# Fitting a minibinder to the REM-1 domain of protein kinase N2

How can a binder cover a helical surface that mixes small and branched nonpolar side chains with histidines, glutamates and arginines? That is the problem posed by the REM-1 domain of zebrafish serine/threonine-protein kinase N2, met here by an 82-residue minibinder. Every structure and outcome is computed, with nothing measured at the bench.

Target: DVTTSKPIISPLDLRIEELRHHYRIESAVADGAKNVMKLLGTGKVTEKKAHSEAQARLNESSQKLDLLKFSLEQRLSELPK

Starting binder: NSAAIRRDRQAEYLDLVNEIVDLHVFAGRNLKGDEKKVALAARVLANGLEGFLKFLQLFSDKEIEQTTEQAKKLFYEKVANN

Structure prediction before any mutation:
């Protein structure tokens, strides 16, 4: 009816879901980097450079996750009630 | 339109799969010479992608199987071509 013609999902809700989507994607990258570090940790000492590079990728991913989380929290605070 | 949105998201997911493969290729190249550990890296890659793609609930079981098998194939090709 007329009172229900408004979209159930607002533009703000769509933005929140987009941020959740990107958070899930970056979480998969972070999990991949963690797995790589575990795999390299089973190797010899000469794997230190490779392990360090995987750690750097995890740190990059963690920074992206922090920014996405901050953005998500800001958008969630804009929801009514 | 929903078909265009689905195609855009599929491209994002393919880019993600390639990035995750490359992370594991990096590990595999550094473990080259230890066939058991290279095979473990391939299994970890496949299991991780399978779980993630199932979690997204955007892909059929067939699509997930094809994607994970192609990811493993690409992993071995790239490790071999170091």
């Amino acid at each position: 009816d007329v009172t229900t013609s408004k979209p159930i999902i607002s533009p703000l809700d769509l933005r929140i879901e987009e941020l959740r989507h990107h958070y899930r994607i970056e979480s998969a990258v972070a999990d991949g980097a963690k797995n790589v570090m575990k795999l390299l940790g089973t190797g010899k000492v000469t794997e230190k450079k490779a392990h360090s590079e995987a750690q750097a990728r995890l740190n990059e991913s963690s920074q992206k996750l922090d920014l996405l989380k901050f953005s998500l929290e800001q958008r969630l605070s804009e929801l009514p009630k | 339109n929903s078909a265009a949105i689905r195609r855009d998201r599929q491209a994002e997911y393919l880019d993600l799969v390639n990035e995750i493969v490359d992370l594991h290729v990096f590990a595999g190249r550094n473990l080259k010479g230890d066939e058991k550990k290279v095979a473990l890296a391939a299994r970890v890659l496949a299991n991780g992608l399978e779980g993630f793609l199932k979690f997204l609930q955007l892909f059929s079981d067939k699509e997930i199987e094809q994607t994970t098998e192609q990811a493993k194939k690409l992993f071995y090709e790239k490790v071999a071509n170091n």

Each mutant is built from and compared with the reference, the best design so far. Target residues are always called so; all others are the binder's.

## Y13A and F26I

Q: What follows when two rings on helix 1 shrink through Y13A and F26I?

A: Predicted affinity is far higher, and this mutant becomes the reference. Y13 hydrogen-bonds to target H21, whereas A13 only grazes target I25. I26 keeps the phenylalanine's contact with target A50 but not target E53, while R9 gains a backbone hydrogen bond to target H21. Less bulk may let the helix settle better, though neither swap is isolated.

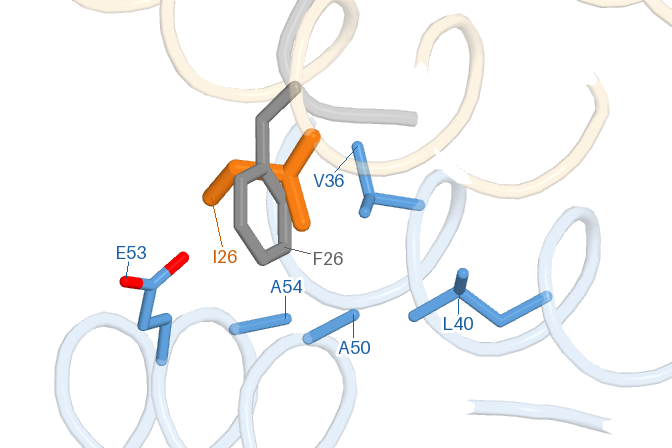
F26I, with the old side chain gray, the new one orange, and target residues including A50 and E53 blue. These views use one predicted model apiece and draw its polar contacts as dashes; the text follows the consensus of the predictions, so the two can differ.

## L23W and F52V

Q: How does the binder fare with L23W on helix 1 and F52V on helix 2?

A: It underperforms badly in silico. L23 lies against target A33 and R57; W23 leaves the alanine and spreads onto target V36, E53 and A54. V52 retains target A28 but loses target I25. Crowding at one position or thinner nonpolar cover at the other could be responsible.

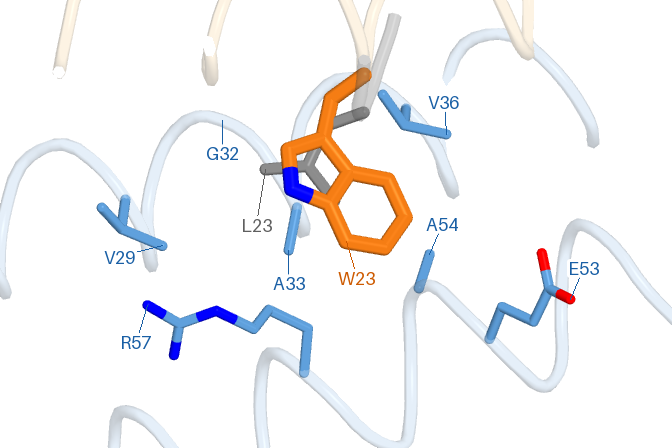
L23W among target A33, V36, E53, A54 and R57.

## H24F and L31F

Q: What do the phenylalanines of H24F and L31F do on helix 1?

A: Predicted affinity hardly moves, so the reference stays. F24 adds target N35 and L39 to the histidine's partners, target G32 and V36. F31 rests on target L39 and L40, where L31 makes only glancing contact. Hydrogen bonds from N30 and K37 to the target backbone disappear, perhaps offsetting the extra packing.

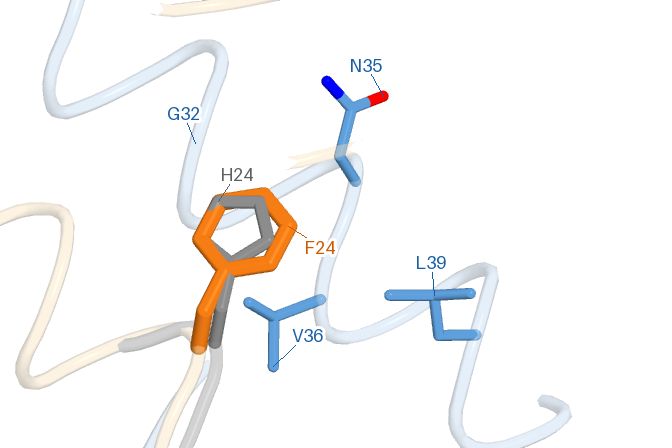
H24F beside target G32, N35, V36 and L39.

## I26L and N30A

Q: Where do I26L and N30A, both on helix 1, leave the design?

A: The mutant outperforms the reference in silico and replaces it. Position 26 shifts from target A50 to target E53. N30 hydrogen-bonds to the backbone of target V45 and E47; A30 instead nestles against target T46 and E47, with a backbone hydrogen bond to the threonine. L31 gains target L40 and E47. A smaller side chain may allow a closer approach here, but either swap could contribute.

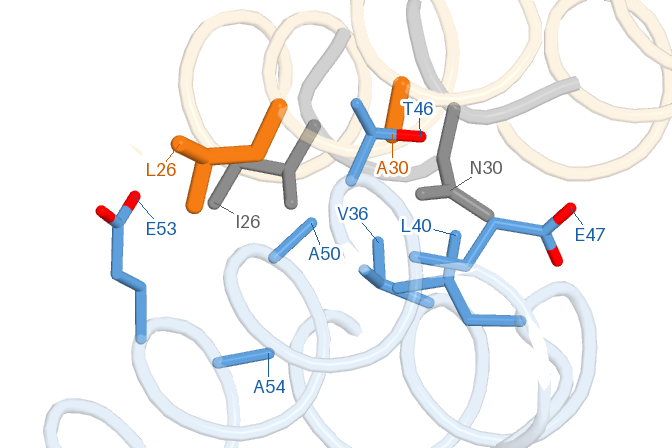
N30A and I26L near target T46, E47, A50 and E53.

## D8R and F55D

Q: What comes of reversing a helix 1 charge with D8R and adding one to helix 2 with F55D?

A: The result is about level by the score, and neither swap is kept. R8 brushes target E18, where D8 has no lasting partner. D55 gives up the ring's packing against target R24, suggesting that this contact is dispensable here or compensated elsewhere.

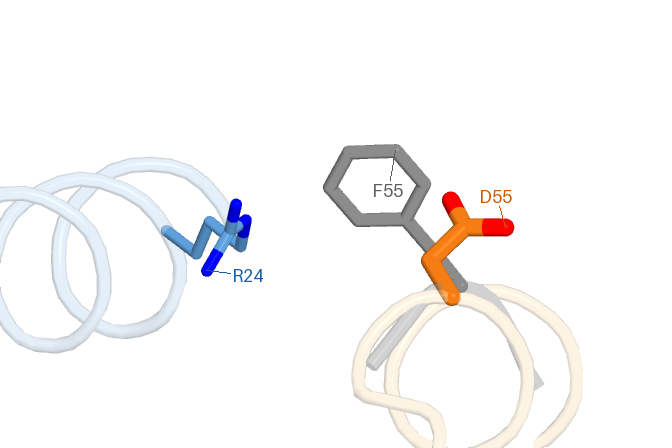
F55D next to target R24.

## L26I and F55D

Q: What if F55D is paired with L26I?

A: This mutant is far inferior by the score and is dropped. In the reference, L26 meets target E53 and F55 meets target R24, but the mutant cannot be placed reliably on the target. Both new residues are tolerated in earlier settings, and the contacts do not explain the fall.

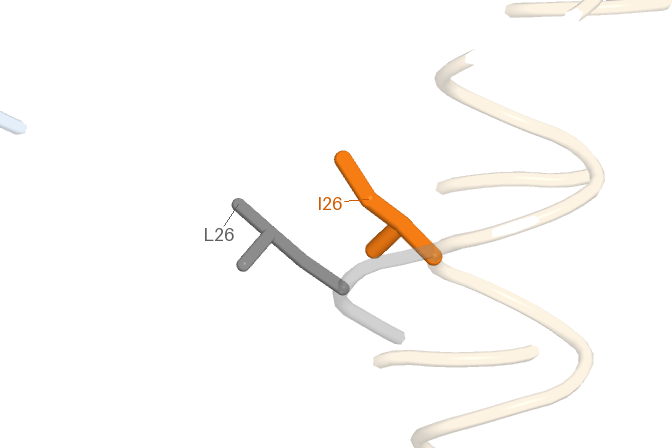
L26I, with the old binder overlaid on the new pose and no target residue near enough to draw.

## R9K and L56Q

Q: How do R9K on helix 1 and L56Q on helix 2 compare with the reference?

A: Predicted affinity is lower, so the reference holds. K9 forms a salt bridge with target E17 but lacks the arginine's backbone hydrogen bond to target H21. L56 sits against target R24 and I25, while Q56 merely skims the surface. The new ion pair may not repay these losses.

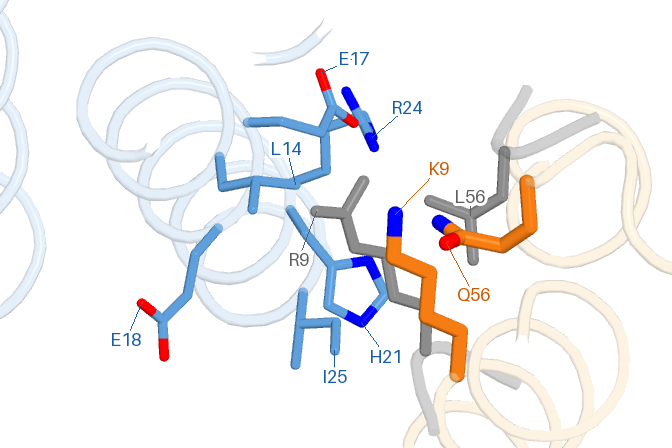
R9K and L56Q with target E17, H21, R24 and I25.

## R9N and E12S

Q: What happens when R9N and E12S put short, neutral side chains on helix 1?

A: The pair underperforms by a wide margin in silico and is discarded. Both still reach target H21, but position 9 loses target E18 and position 12 its hydrogen bond to target H22. L16 and I20 also part from target V29, hinting at a disturbance further along the helix.

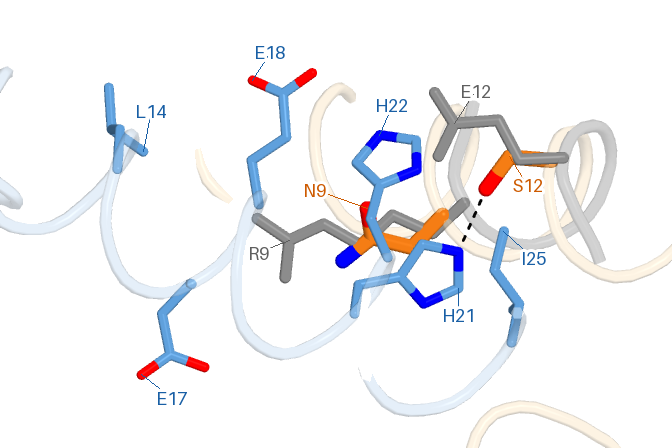
R9N and E12S facing target E18, H21 and H22.

## R9L and L23V

Q: What is the effect of the aliphatic swaps R9L and L23V?

A: Much lower predicted affinity leaves the reference in place. L9 keeps target H21 but not target E18, and V23 trades target A33 for target V36. The salt bridge from E19 to target R57 goes, as does I20's packing on target A28 and V29. The middle of the interface may loosen, through either swap or both.

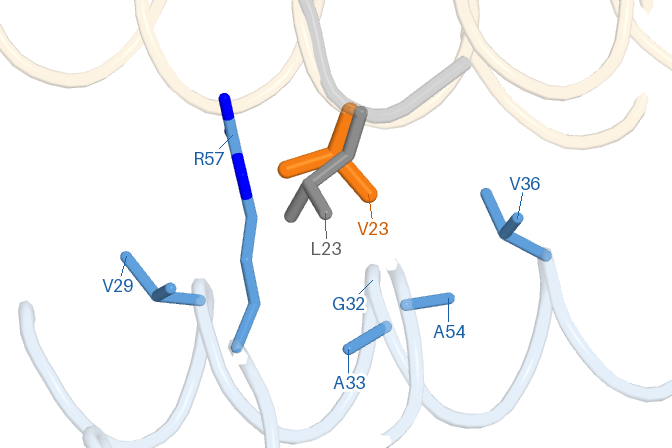
L23V amid target V29, A33, V36 and R57.

## E12Q and A13T

Q: How does the design respond to the neighbouring swaps E12Q and A13T?

A: It performs about equally in silico, and the reference stands. Q12 touches target H21 and H22 without the glutamate's hydrogen bond to the latter. T13 bonds to target H21, which A13 scarcely reaches, so one polar contact may substitute for another.

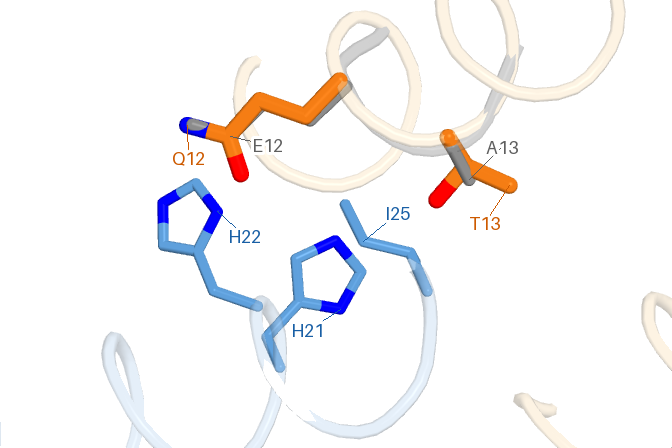
E12Q and A13T alongside target H21, H22 and I25.

## D8R and L16A

Q: What results from combining D8R with L16A on helix 1?

A: The mutant is slightly superior by the score, and both swaps carry forward. Position 8 has no stable target contact before or after. A16 largely withdraws from the leucine's partners, target I25 and V29, while E12 gains a hydrogen bond to target H21 and H24 meets target G32. A subtle reseating is possible, but those gains also appear in a mutant that does not improve.

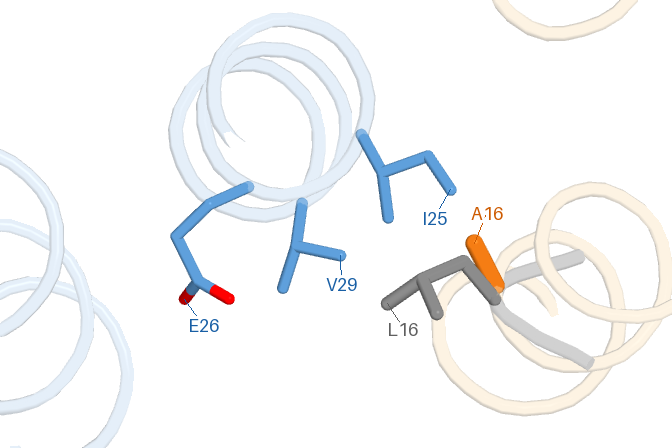
L16A opposite target I25, E26 and V29.

## L23T and V44H

Q: What changes with the polar swaps L23T on helix 1 and V44H on helix 2?

A: Predicted affinity is much the same, and neither is adopted. T23 preserves the leucine's contacts with target A33 and R57 and hydrogen-bonds to that arginine, possibly making up for E19's lost salt bridge. V44 rests on target N35, whereas H44 only grazes target L39.

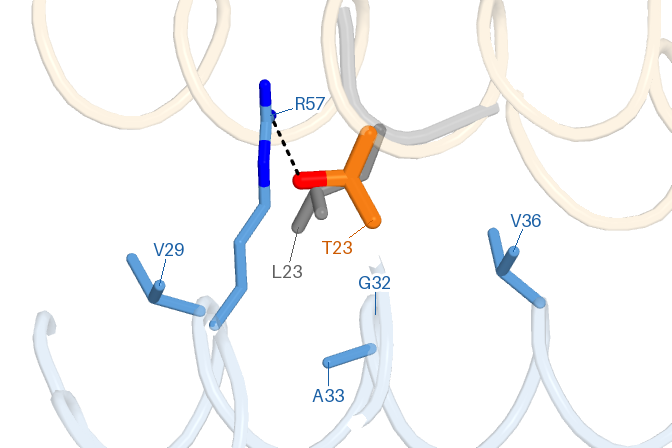
L23T near target A33, V36 and R57.

## R9Y and L26K

Q: Where does a mutant carrying R9Y and L26K rank?

A: It roughly ties by the score, leaving the reference unchanged. Y9 maintains the arginine's contacts with target H21 and hydrogen-bonds to the backbone of target E18, so positive charge seems optional here. K26 has only faint contact with target E53, the leucine's partner.

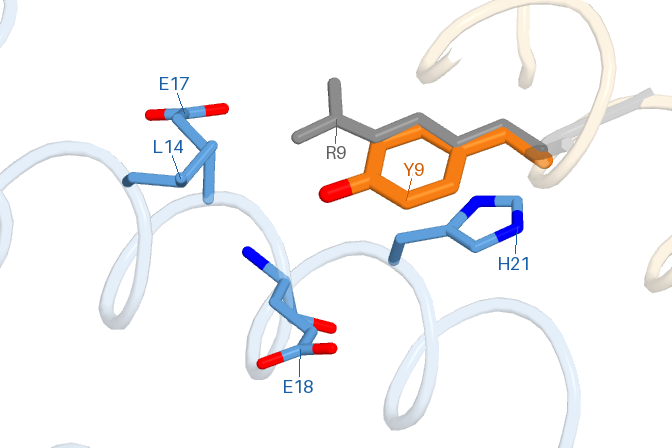
R9Y beside target L14, E17, E18 and H21.

## E12D and L40K

Q: What do E12D on helix 1 and L40K on helix 2 bring?

A: There is little difference in silico, and the reference is retained. The shorter D12 loses the hydrogen bonds to target H21 and H22, which suggests they are not essential. K40 lies against target L39 as the leucine does, presumably using its hydrocarbon stem.

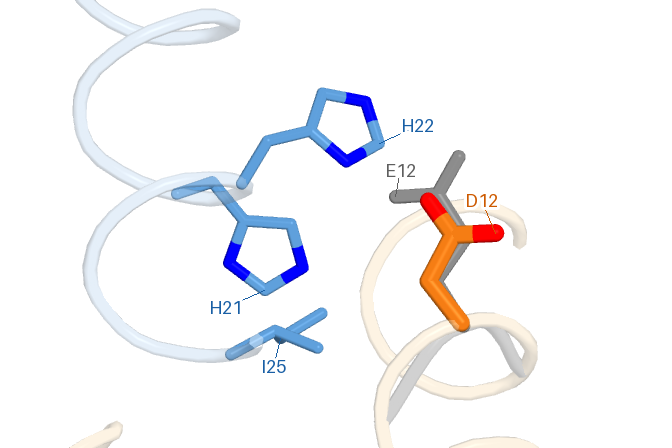
E12D with target H21, H22 and I25.

## The best design and what this target wants

The D8R and L16A mutant is best overall, with far higher predicted affinity than the start. Its net swaps are D8R, Y13A, L16A, F26L and N30A.

Final binder: NSAAIRRRRQAEALDAVNEIVDLHVLAGRALKGDEKKVALAARVLANGLEGFLKFLQLFSDKEIEQTTEQAKKLFYEKVANN

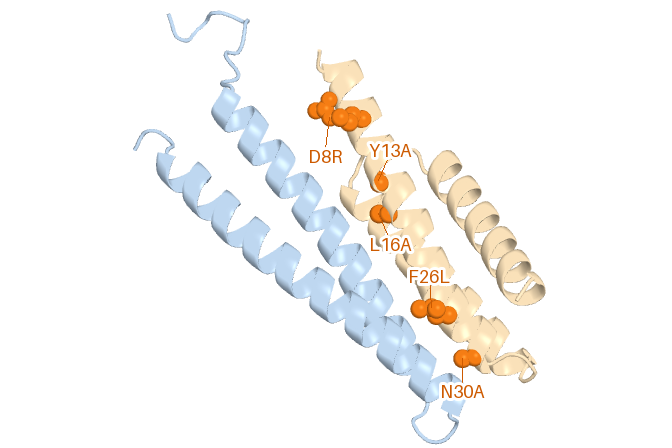
The final complex, with the target pale blue, the binder pale orange and side chains that differ from the start as orange spheres.

The predictions favor moderate nonpolar side chains along helix 1: I20 on target A28 and V29, L23 on target A33 and R57, L26 on target E53, and L31 on target L40 and E47. They also favor alanines at 13, 30 and, more tentatively, 16, although each arrives with a second swap. From helix 2, F52 covers target I25 and A28, while F55 and L56 lean on target R24.

Long polar side chains complete the modelled interface, with R9 at target H21, E12 at target H21 and H22, and E19 paired with target R57. Tyrosine at 9, glutamine or aspartate at 12, and threonine at 23 appear tolerated.

The predictions argue against shortening R9 while also changing 12, 23 or 56, against tryptophan at 23 with valine at 52, and against combining L26I with F55D. Added contact alone is a poor guide to predicted affinity on this surface.